A binder for this site has to cover an exposed tryptophan and valine on a helix while accommodating the lysines, arginines and acidic residues around them. The target is a winged helix-turn-helix domain-containing protein from an unclassified Nocardioides, possibly just one domain of it. All structures and binding effects described here come from computation, not experiment.

Target sequence: MLEVQDIRIDPATRRAWKGGDEVVLSRKEFDLVHALISRAGDIVTRDELMRDVWHTTFWTSSKTIDVHLGWVRRKLGDDSRRPHLITTIRGQGLRFEKEAPATKV

Starting binder, a 76-residue minibinder: PFYFESYDEAFDFAEEISKGMSKEEKEKLAKELLKIMKSHPEYKELAEEYEENGEDPIMGIAMFLYIKDDLEEEQQ

In silico complex, binder last:
Amino acid sequence: MLEVQDIRIDPATRRAWKGGDEVVLSRKEFDLVHALISRAGDIVTRDELMRDVWHTTFWTSSKTIDVHLGWVRRKLGDDSRRPHLITTIRGQGLRFEKEAPATKV
Amino acid sequence: PFYFESYDEAFDFAEEISKGMSKEEKEKLAKELLKIMKSHPEYKELAEEYEENGEDPIMGIAMFLYIKDDLEEEQQ
């Protein structure tokens, strides 16, 4: 069981929760969250995500990652413009935040 | 060709263009766009994943809008 902020996942059962409410994630959505949350606080590069989640670079574009991120953010109640769970670090990758940002505006 | 720099930008546009559409119209549009995506090998798996999990047609329309420029390049 992995838990960061109010997100919990269980890799053994592939189940996820937001604030105690179960959230249904697809296979790739779960793998994306798992890859990020297991390295919470660290930047995970797009190349690492391609290898770890999609297990290939041949048919998968960077836009596929972005679409999955958008879906995950909506299911977890995050907002890409003012994220508190998953931050895009331009030119580097994605980071699952260990704590919500202090900024409120 | 019109394109979006981010998925969220495409989502905002999808919401705006579908604002006056009924639930049925939104679902029909998403299904038509999904069909187009499934015919292209680069995005077939993405389209199938949306089909299996997505219940919100706006998410599907946004998906298409975000990646559509790649579909045109792939045809070349």
């Amino acid at each position: 069981m992995l838990e960061v902020q109010d997100i919990r996942i269980d890799p053994a059962t592939r189940r996820a929760w937001k604030g105690g409410d179960e959230v249904v994630l697809s296979r790739k959505e779960f793998d994306l969250v798992h890859a990020l949350i297991s390295r919470a606080g660290d930047i995970v590069t797009r190349d690492e995500l391609m290898r770890d989640v999609w297990h290939t670079t041949f048919w998968t574009s960077s836009k596929t990652i972005d679409v999955h991120l958008g879906w995950v953010r909506r299911k977890l109640g995050d907002d890409s413009r003012r994220p508190h769970l998953i931050t895009t670090i331009r030119g580097q990758g994605l980071r699952f935040e260990k704590e919500a940002p202090a900024t409120k505006v | 060709p019109f394109y979006f720099e981010s998925y969220d930008e495409a989502f905002d546009f999808a919401e705006e263009i579908s604002k006056g559409m009924s639930k049925e119209e939104k679902e029909k549009l998403a299904k038509e766009l999904l069909k187009i995506m499934k015919s292209h090998p680069e995005y077939k798996e993405l389209a199938e994943e949306y089909e299996e999990n997505g219940e919100d047609p706006i998410m599907g329309i946004a998906m298409f809008l975000y990646i559509k420029d790649d579909l045109e390049e792939e045809q070349q």

Initially, binder Tyr7, Leu46, Tyr50, Met59 and Met63 gather around target Val67 and Trp71, with polar contacts on either side. Each variant mutates the binder and is compared with the parent sequence, the best design so far.

## Variant 1

With tryptophan in place of both Glu42 and Met63, and glutamate in place of Met59, the design underperforms in silico. In helix 4, Glu59 gains a hydrogen bond to target Trp71 and a salt bridge to target Arg74, while the new Trp63 keeps methionine's partners. Loop residue Trp42 reaches target Thr60. These contacts do not explain the setback, though partly burying a charge may be costly.

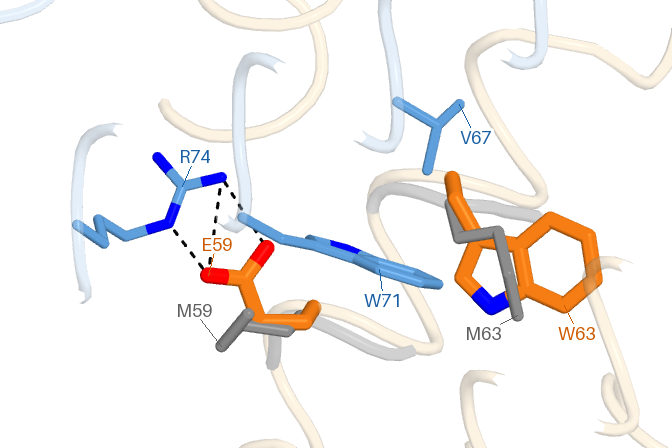
Glu59 and Trp63 near target Val67, Trp71 and Arg74, with old side chains gray, new ones orange and target residues blue. In every panel, a dashed line is a polar contact in that particular model; some don't hold up in repeat predictions, and the text doesn't count them.

## Variant 2

Aspartate in place of both Glu9 and Glu49, with tyrosine in place of Glu55, is predicted to be advantageous. Asp9 gains a salt bridge to target Arg81. In helix 3, Asp49 gives up target Ser26 and Trp71 but keeps its hydrogen bond to His68 and forms a salt bridge with Lys28. Loop position 55, previously unengaged, now lays a ring against target Trp71 and Lys75 and hydrogen-bonds to Glu29 and Lys75. Any of the three could contribute, and all enter the parent sequence.

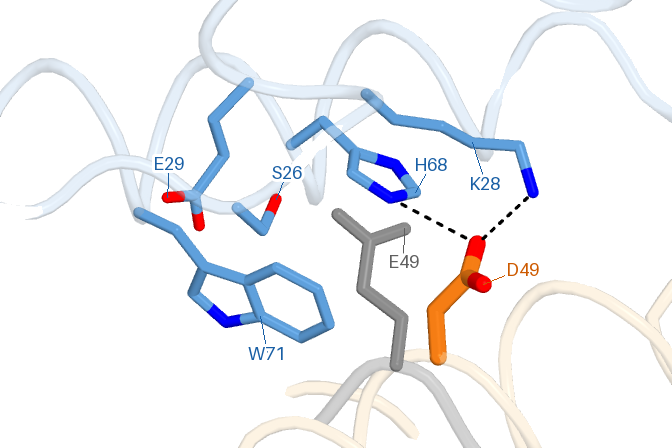
Aspartate in place of Glu49, with target Ser26, Lys28, His68 and Trp71.

## Variant 3

Valine in place of Pro41, with isoleucine in place of both Tyr43 and Leu46, is computed to be unfavorable. Val41 settles against target Trp59, but Ile43 cannot make tyrosine's hydrogen bond to target Ser61. Ile46 retains target Thr64 and Val67 while losing Trp71, suggesting that side-chain shape matters here as well as hydrophobicity.

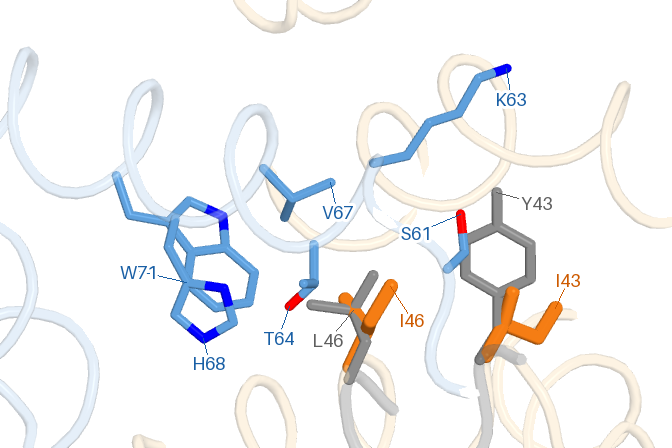
Isoleucine in place of Leu46 and Tyr43, with target Ser61, Thr64, Val67 and Trp71.

## Variant 4

This variant has serine in place of binder Lys28, methionine in place of Tyr43, glutamate in place of Asp49 and tyrosine in place of Phe64. It is less likely to bind, by the model. Binder positions 28 and 64 make no lasting target contact. Met43 loses target Ser61 and Lys63, and the longer Glu49 keeps the hydrogen bond to target His68 but drops the salt bridge to target Lys28. Either loss could matter.

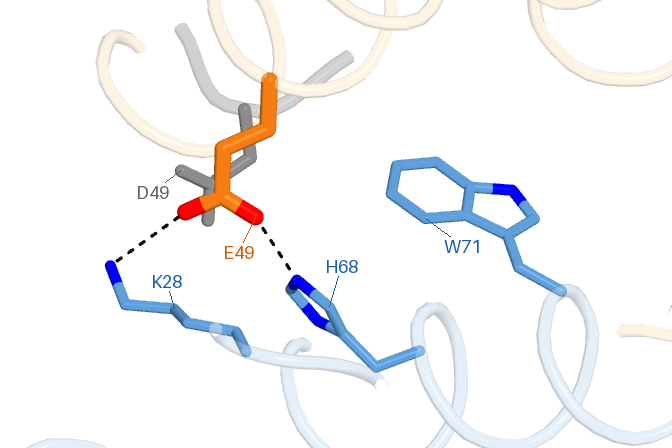
Glutamate in place of Asp49, with target Lys28, His68 and Trp71.

## Variant 5

Phenylalanine in place of both Tyr43 and Tyr55, plus arginine in place of Glu45, is predicted to be harmful. Without hydroxyls, Phe43 loses its hydrogen bond to target Ser61 and Phe55 disengages altogether. Arg45 finds target Trp54, but the salt bridges from binder positions 45 and 49 to target Lys28 disappear, consistent with that lysine preferring acidic neighbors.

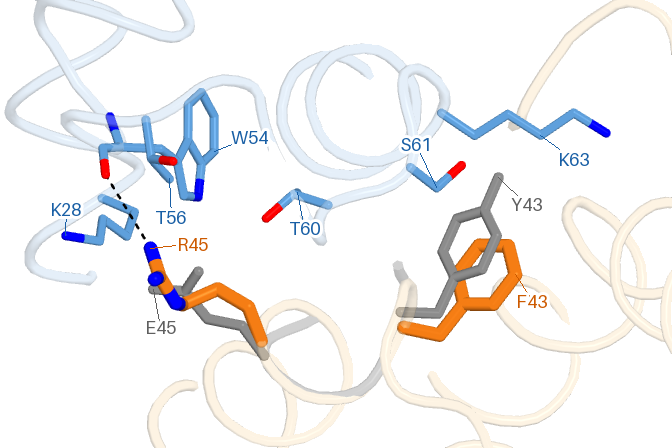
Arginine in place of Glu45 and phenylalanine in place of Tyr43, with target Lys28, Trp54 and Ser61.

## Variant 6

Serine in place of Tyr7, phenylalanine in place of Pro41, histidine in place of Glu42 and lysine in place of Tyr55 are together predicted to be very damaging. From helix 1, Tyr7 covers target Val67, Gly70 and Trp71 and hydrogen-bonds to Trp71; little Ser7 reaches only target Asp66. Phe41 and Lys55 make no lasting contact, and His42 trades target Ser61 for the Trp59 backbone. Removing both rings from target Trp71 is a plausible cause.

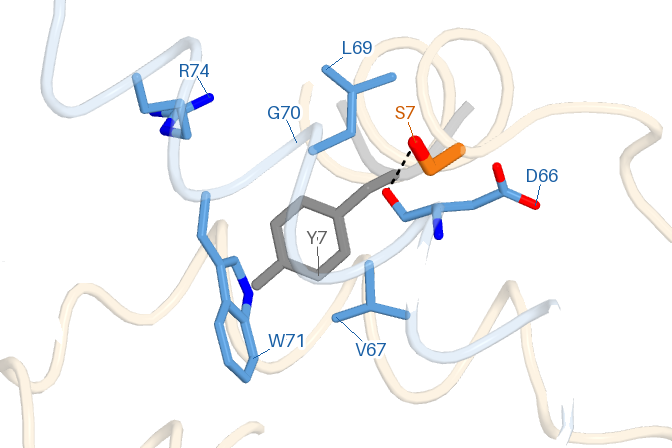
Serine in place of Tyr7, with target Asp66, Val67, Gly70 and Trp71.

## Variant 7

With threonine in place of Tyr7, aspartate in place of Tyr43, lysine in place of Leu46 and tyrosine in place of Asn53, the design is far less likely to bind, by the model. The binder cannot be placed reliably, so its new contacts are unknown. Losing two interface tyrosines and putting a charge where leucine meets target Val67 and Trp71 could each be responsible.

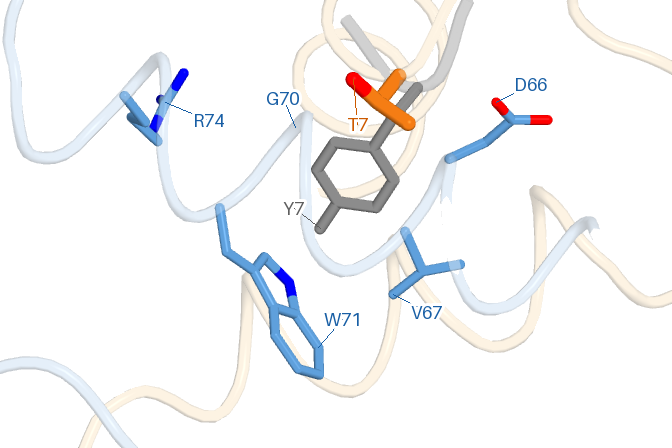
Threonine in place of Tyr7, with target Val67, Gly70 and Trp71.

## Variant 8

Phenylalanine in place of both Tyr7 and Tyr43, isoleucine in place of Glu45 and lysine in place of Ile67 are computed to be strongly unfavorable. The binder shifts on the target. Both phenylalanines lack their predecessors' hydrogen bonds, and Ile45 cannot pair with target Lys28. Lys67 only grazes target Lys63, against which isoleucine rested, perhaps because the like charges repel.

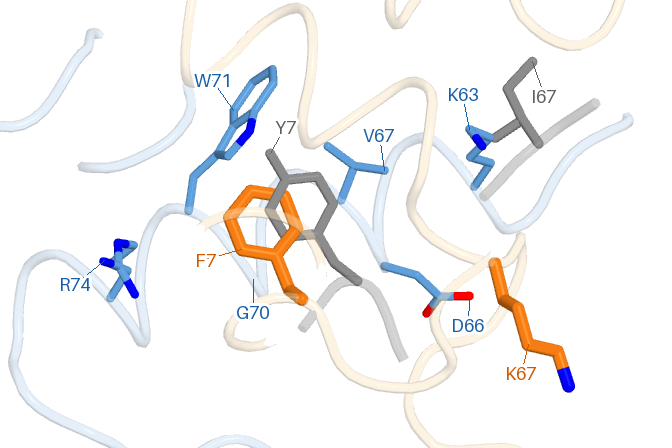
Phenylalanine in place of Tyr7 and lysine in place of Ile67, with target Lys63, Gly70 and Trp71.

## Variant 9

Here the mutations are aspartate in place of Ser6, methionine in place of Asp12, tryptophan in place of Tyr66 and leucine in place of Asp70. The variant underperforms in silico. Helix 1 and the loop before it lose hydrogen bonds to target Ser80 and salt bridges to Arg81. In helix 4, Trp66 keeps tyrosine's neighbors but exchanges a hydrogen bond to target Asp66 for backbone bonding with Lys63. Leu70 touches that lysine without balancing its charge. Lost charge pairing may explain the result.

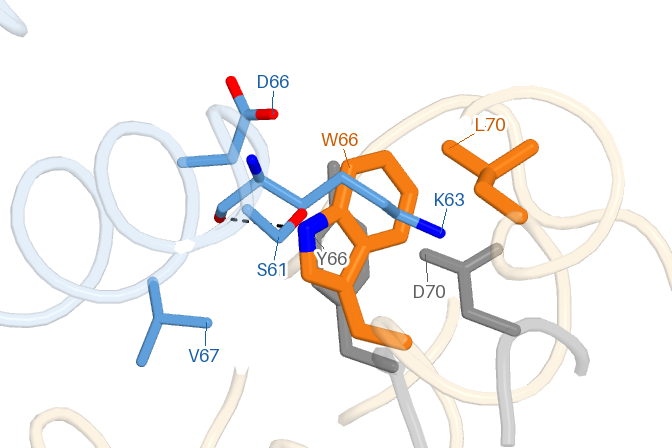
Tryptophan in place of Tyr66 and leucine in place of Asp70, with target Lys63, Asp66 and Val67.

## Variant 10

Valine in place of Tyr7, leucine in place of Phe11, methionine in place of Glu45 and glutamate in place of Asp70 are predicted to be very harmful. Val7 misses target Gly70 and Trp71, and Leu11 leaves target Arg74, suggesting that smaller aliphatic groups cannot stand in for these rings. Met45 and Glu70 also give up salt bridges, to target Lys28 and Lys63 respectively.

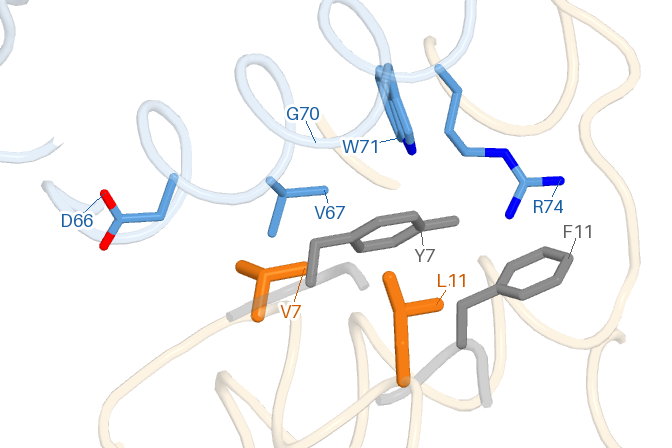
Valine in place of Tyr7 and leucine in place of Phe11, with target Val67, Trp71 and Arg74.

## Variant 11

Given tyrosine in place of Phe11, glutamine in place of Glu42 and lysine in place of Leu46, the design underperforms badly in silico. No dependable binding arrangement emerges. Lys46 is shared with variant 7, which fares similarly, so a charge against target Val67 and Trp71 is a suspect, though neither variant isolates it.

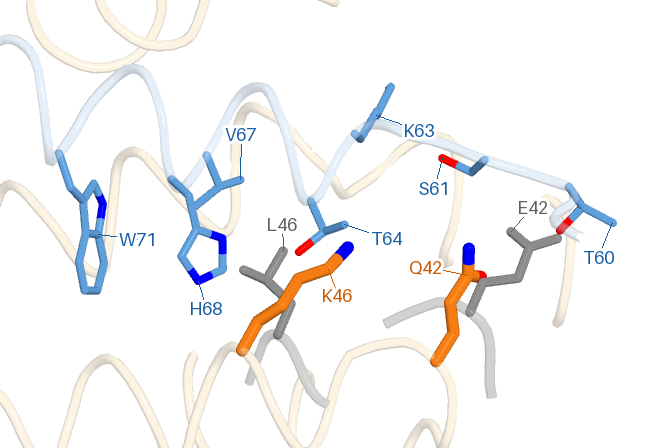
Lysine in place of Leu46 and glutamine in place of Glu42, with target Ser61, Thr64, Val67 and Trp71.

## Variant 12

With leucine in place of both Phe2 and Gln75, tyrosine in place of Phe11 and aspartate in place of Glu42, the design is more likely to bind, by the model. Neither leucine makes lasting target contact. Tyr11 still lies against target Arg74, so it is unlikely to be the sole problem in variant 11. Asp42 trades contact with target Ser61 for a hydrogen bond to Thr60. These modest changes do not clearly explain the gain. All four mutations join the parent sequence.

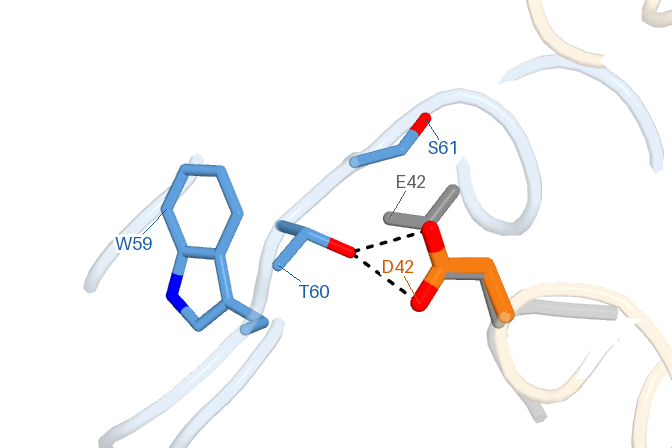
Aspartate in place of Glu42, with target Trp59, Thr60 and Ser61.

## Variant 13

Phenylalanine in place of both Tyr7 and Tyr11, with leucine in place of Met37, is computed to be highly unfavorable. Phe7 keeps its nonpolar contacts but loses the hydrogen bond to target Trp71. Phe11 still meets target Arg74, as in earlier parent sequences, and Leu37 lies outside the interface. The Tyr7 hydroxyl therefore looks important, although an effect of Leu37 on the fold is possible.

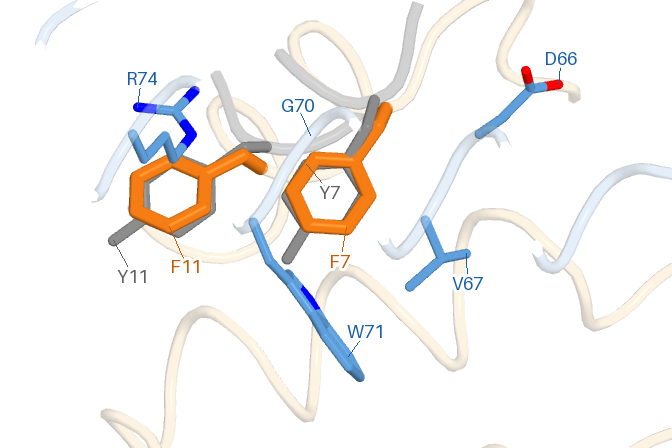
Phenylalanine in place of Tyr7 and Tyr11, with target Val67, Gly70, Trp71 and Arg74.

## Variant 14

Leucine in place of Asp12, isoleucine in place of Tyr55 and proline in place of Asp70 are predicted to be severely damaging. All three positions lose their target partners: Arg81 for the first, Glu29, Trp71 and Lys75 for the second, and Ser61 and Lys63 for the third. Binder Asn53 takes up hydrogen bonds to target Glu29 and Lys75, apparently without compensating. Proline may also distort helix 4.

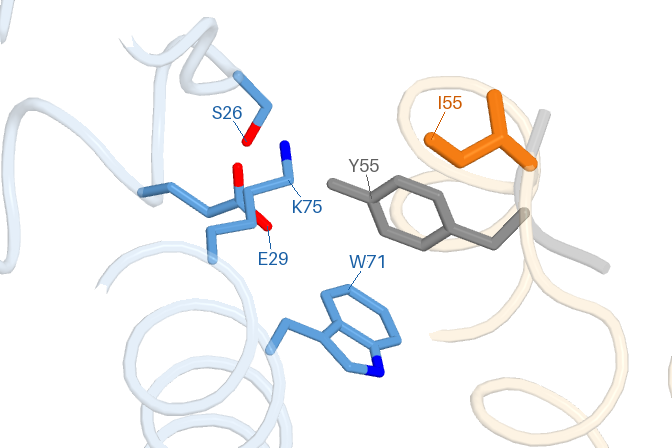
Isoleucine in place of Tyr55, with target Glu29, Trp71 and Lys75.

## Variant 15

A design with methionine in place of Tyr43, glutamine in place of Glu45 and tryptophan in place of Met63 is much less likely to bind, by the model. Its position on the target is uncertain. The mutations remove the hydroxyl that bonds to target Ser61 and an acid paired with target Lys28, while the bulky tryptophan may crowd target Val67 and Trp71.

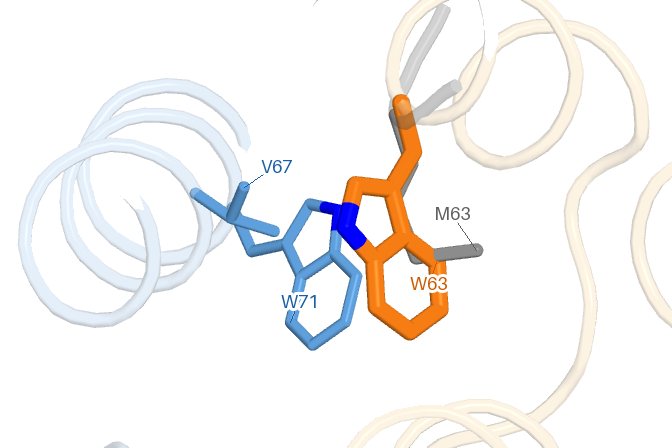
Tryptophan in place of Met63, with target Val67 and Trp71.

## Variant 16

Arginine in place of Tyr11, phenylalanine in place of Leu46, leucine in place of Asp49 and valine in place of Ile67 make a variant that greatly underperforms in silico. Arg11 leaves target Arg74, possibly repelled, and Phe46 loses target Trp71. Leu49 reaches that tryptophan but forfeits the polar bonds to target Lys28 and His68. Val67 of the binder still touches target Lys63, so the other three mutations are likelier causes.

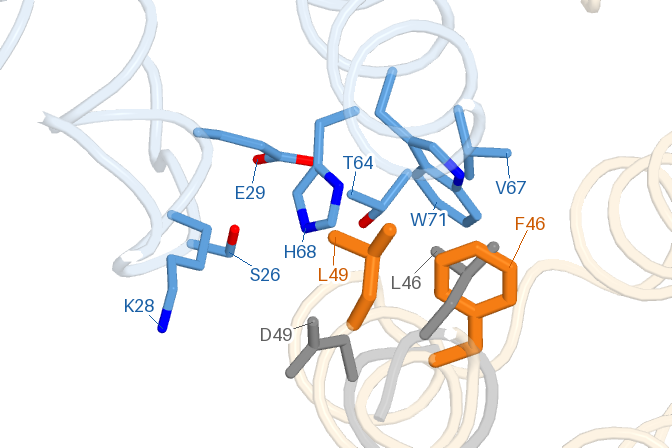
Leucine in place of Asp49 and phenylalanine in place of Leu46, with target Lys28, Val67, His68 and Trp71.

## What the predictions favor

The best design is variant 12, which also carries the mutations of variant 2 and far outperforms the starting binder in silico.

Final sequence: PLYFESYDDAYDFAEEISKGMSKEEKEKLAKELLKIMKSHPDYKELAEDYEENGYDPIMGIAMFLYIKDDLEEELQ

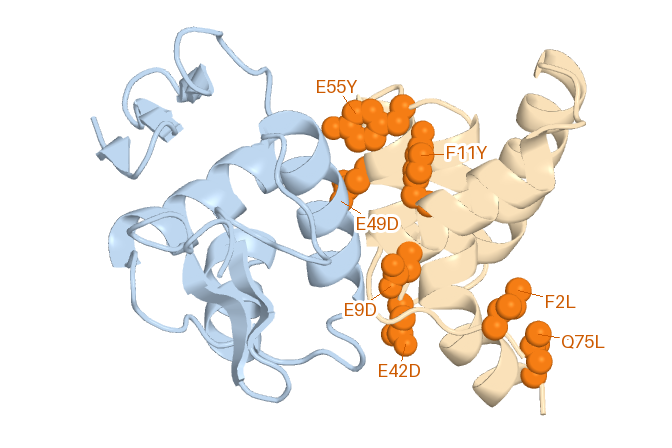
The final complex, with the target pale blue, the binder pale orange and side chains that differ from the start as orange spheres.

Because the mutations come in groups, the preferences at single positions remain inferences. The predictions favor a nonpolar center over target Val67 and Trp71, built from binder Leu46, Tyr50, Met59 and Met63. Around it they favor tyrosines, whose hydroxyls add hydrogen bonds: Tyr7 to target Trp71, Tyr43 to target Ser61, Tyr55 to target Glu29 and Lys75, and Tyr66 to target Asp66. An aromatic ring at binder position 11 suits target Arg74.

At the rim, the predictions favor acids facing the target's positive charges: Asp9 and Asp12 for Arg81, Glu45 and Asp49 for Lys28, and Asp70 for Lys63. The shorter aspartate appears preferable at positions 49 and 70.

They argue against replacing the interface tyrosines, even with phenylalanine at 7, 43 or 55, against charge or extra bulk in the center, and against neutralizing or reversing the acidic rim.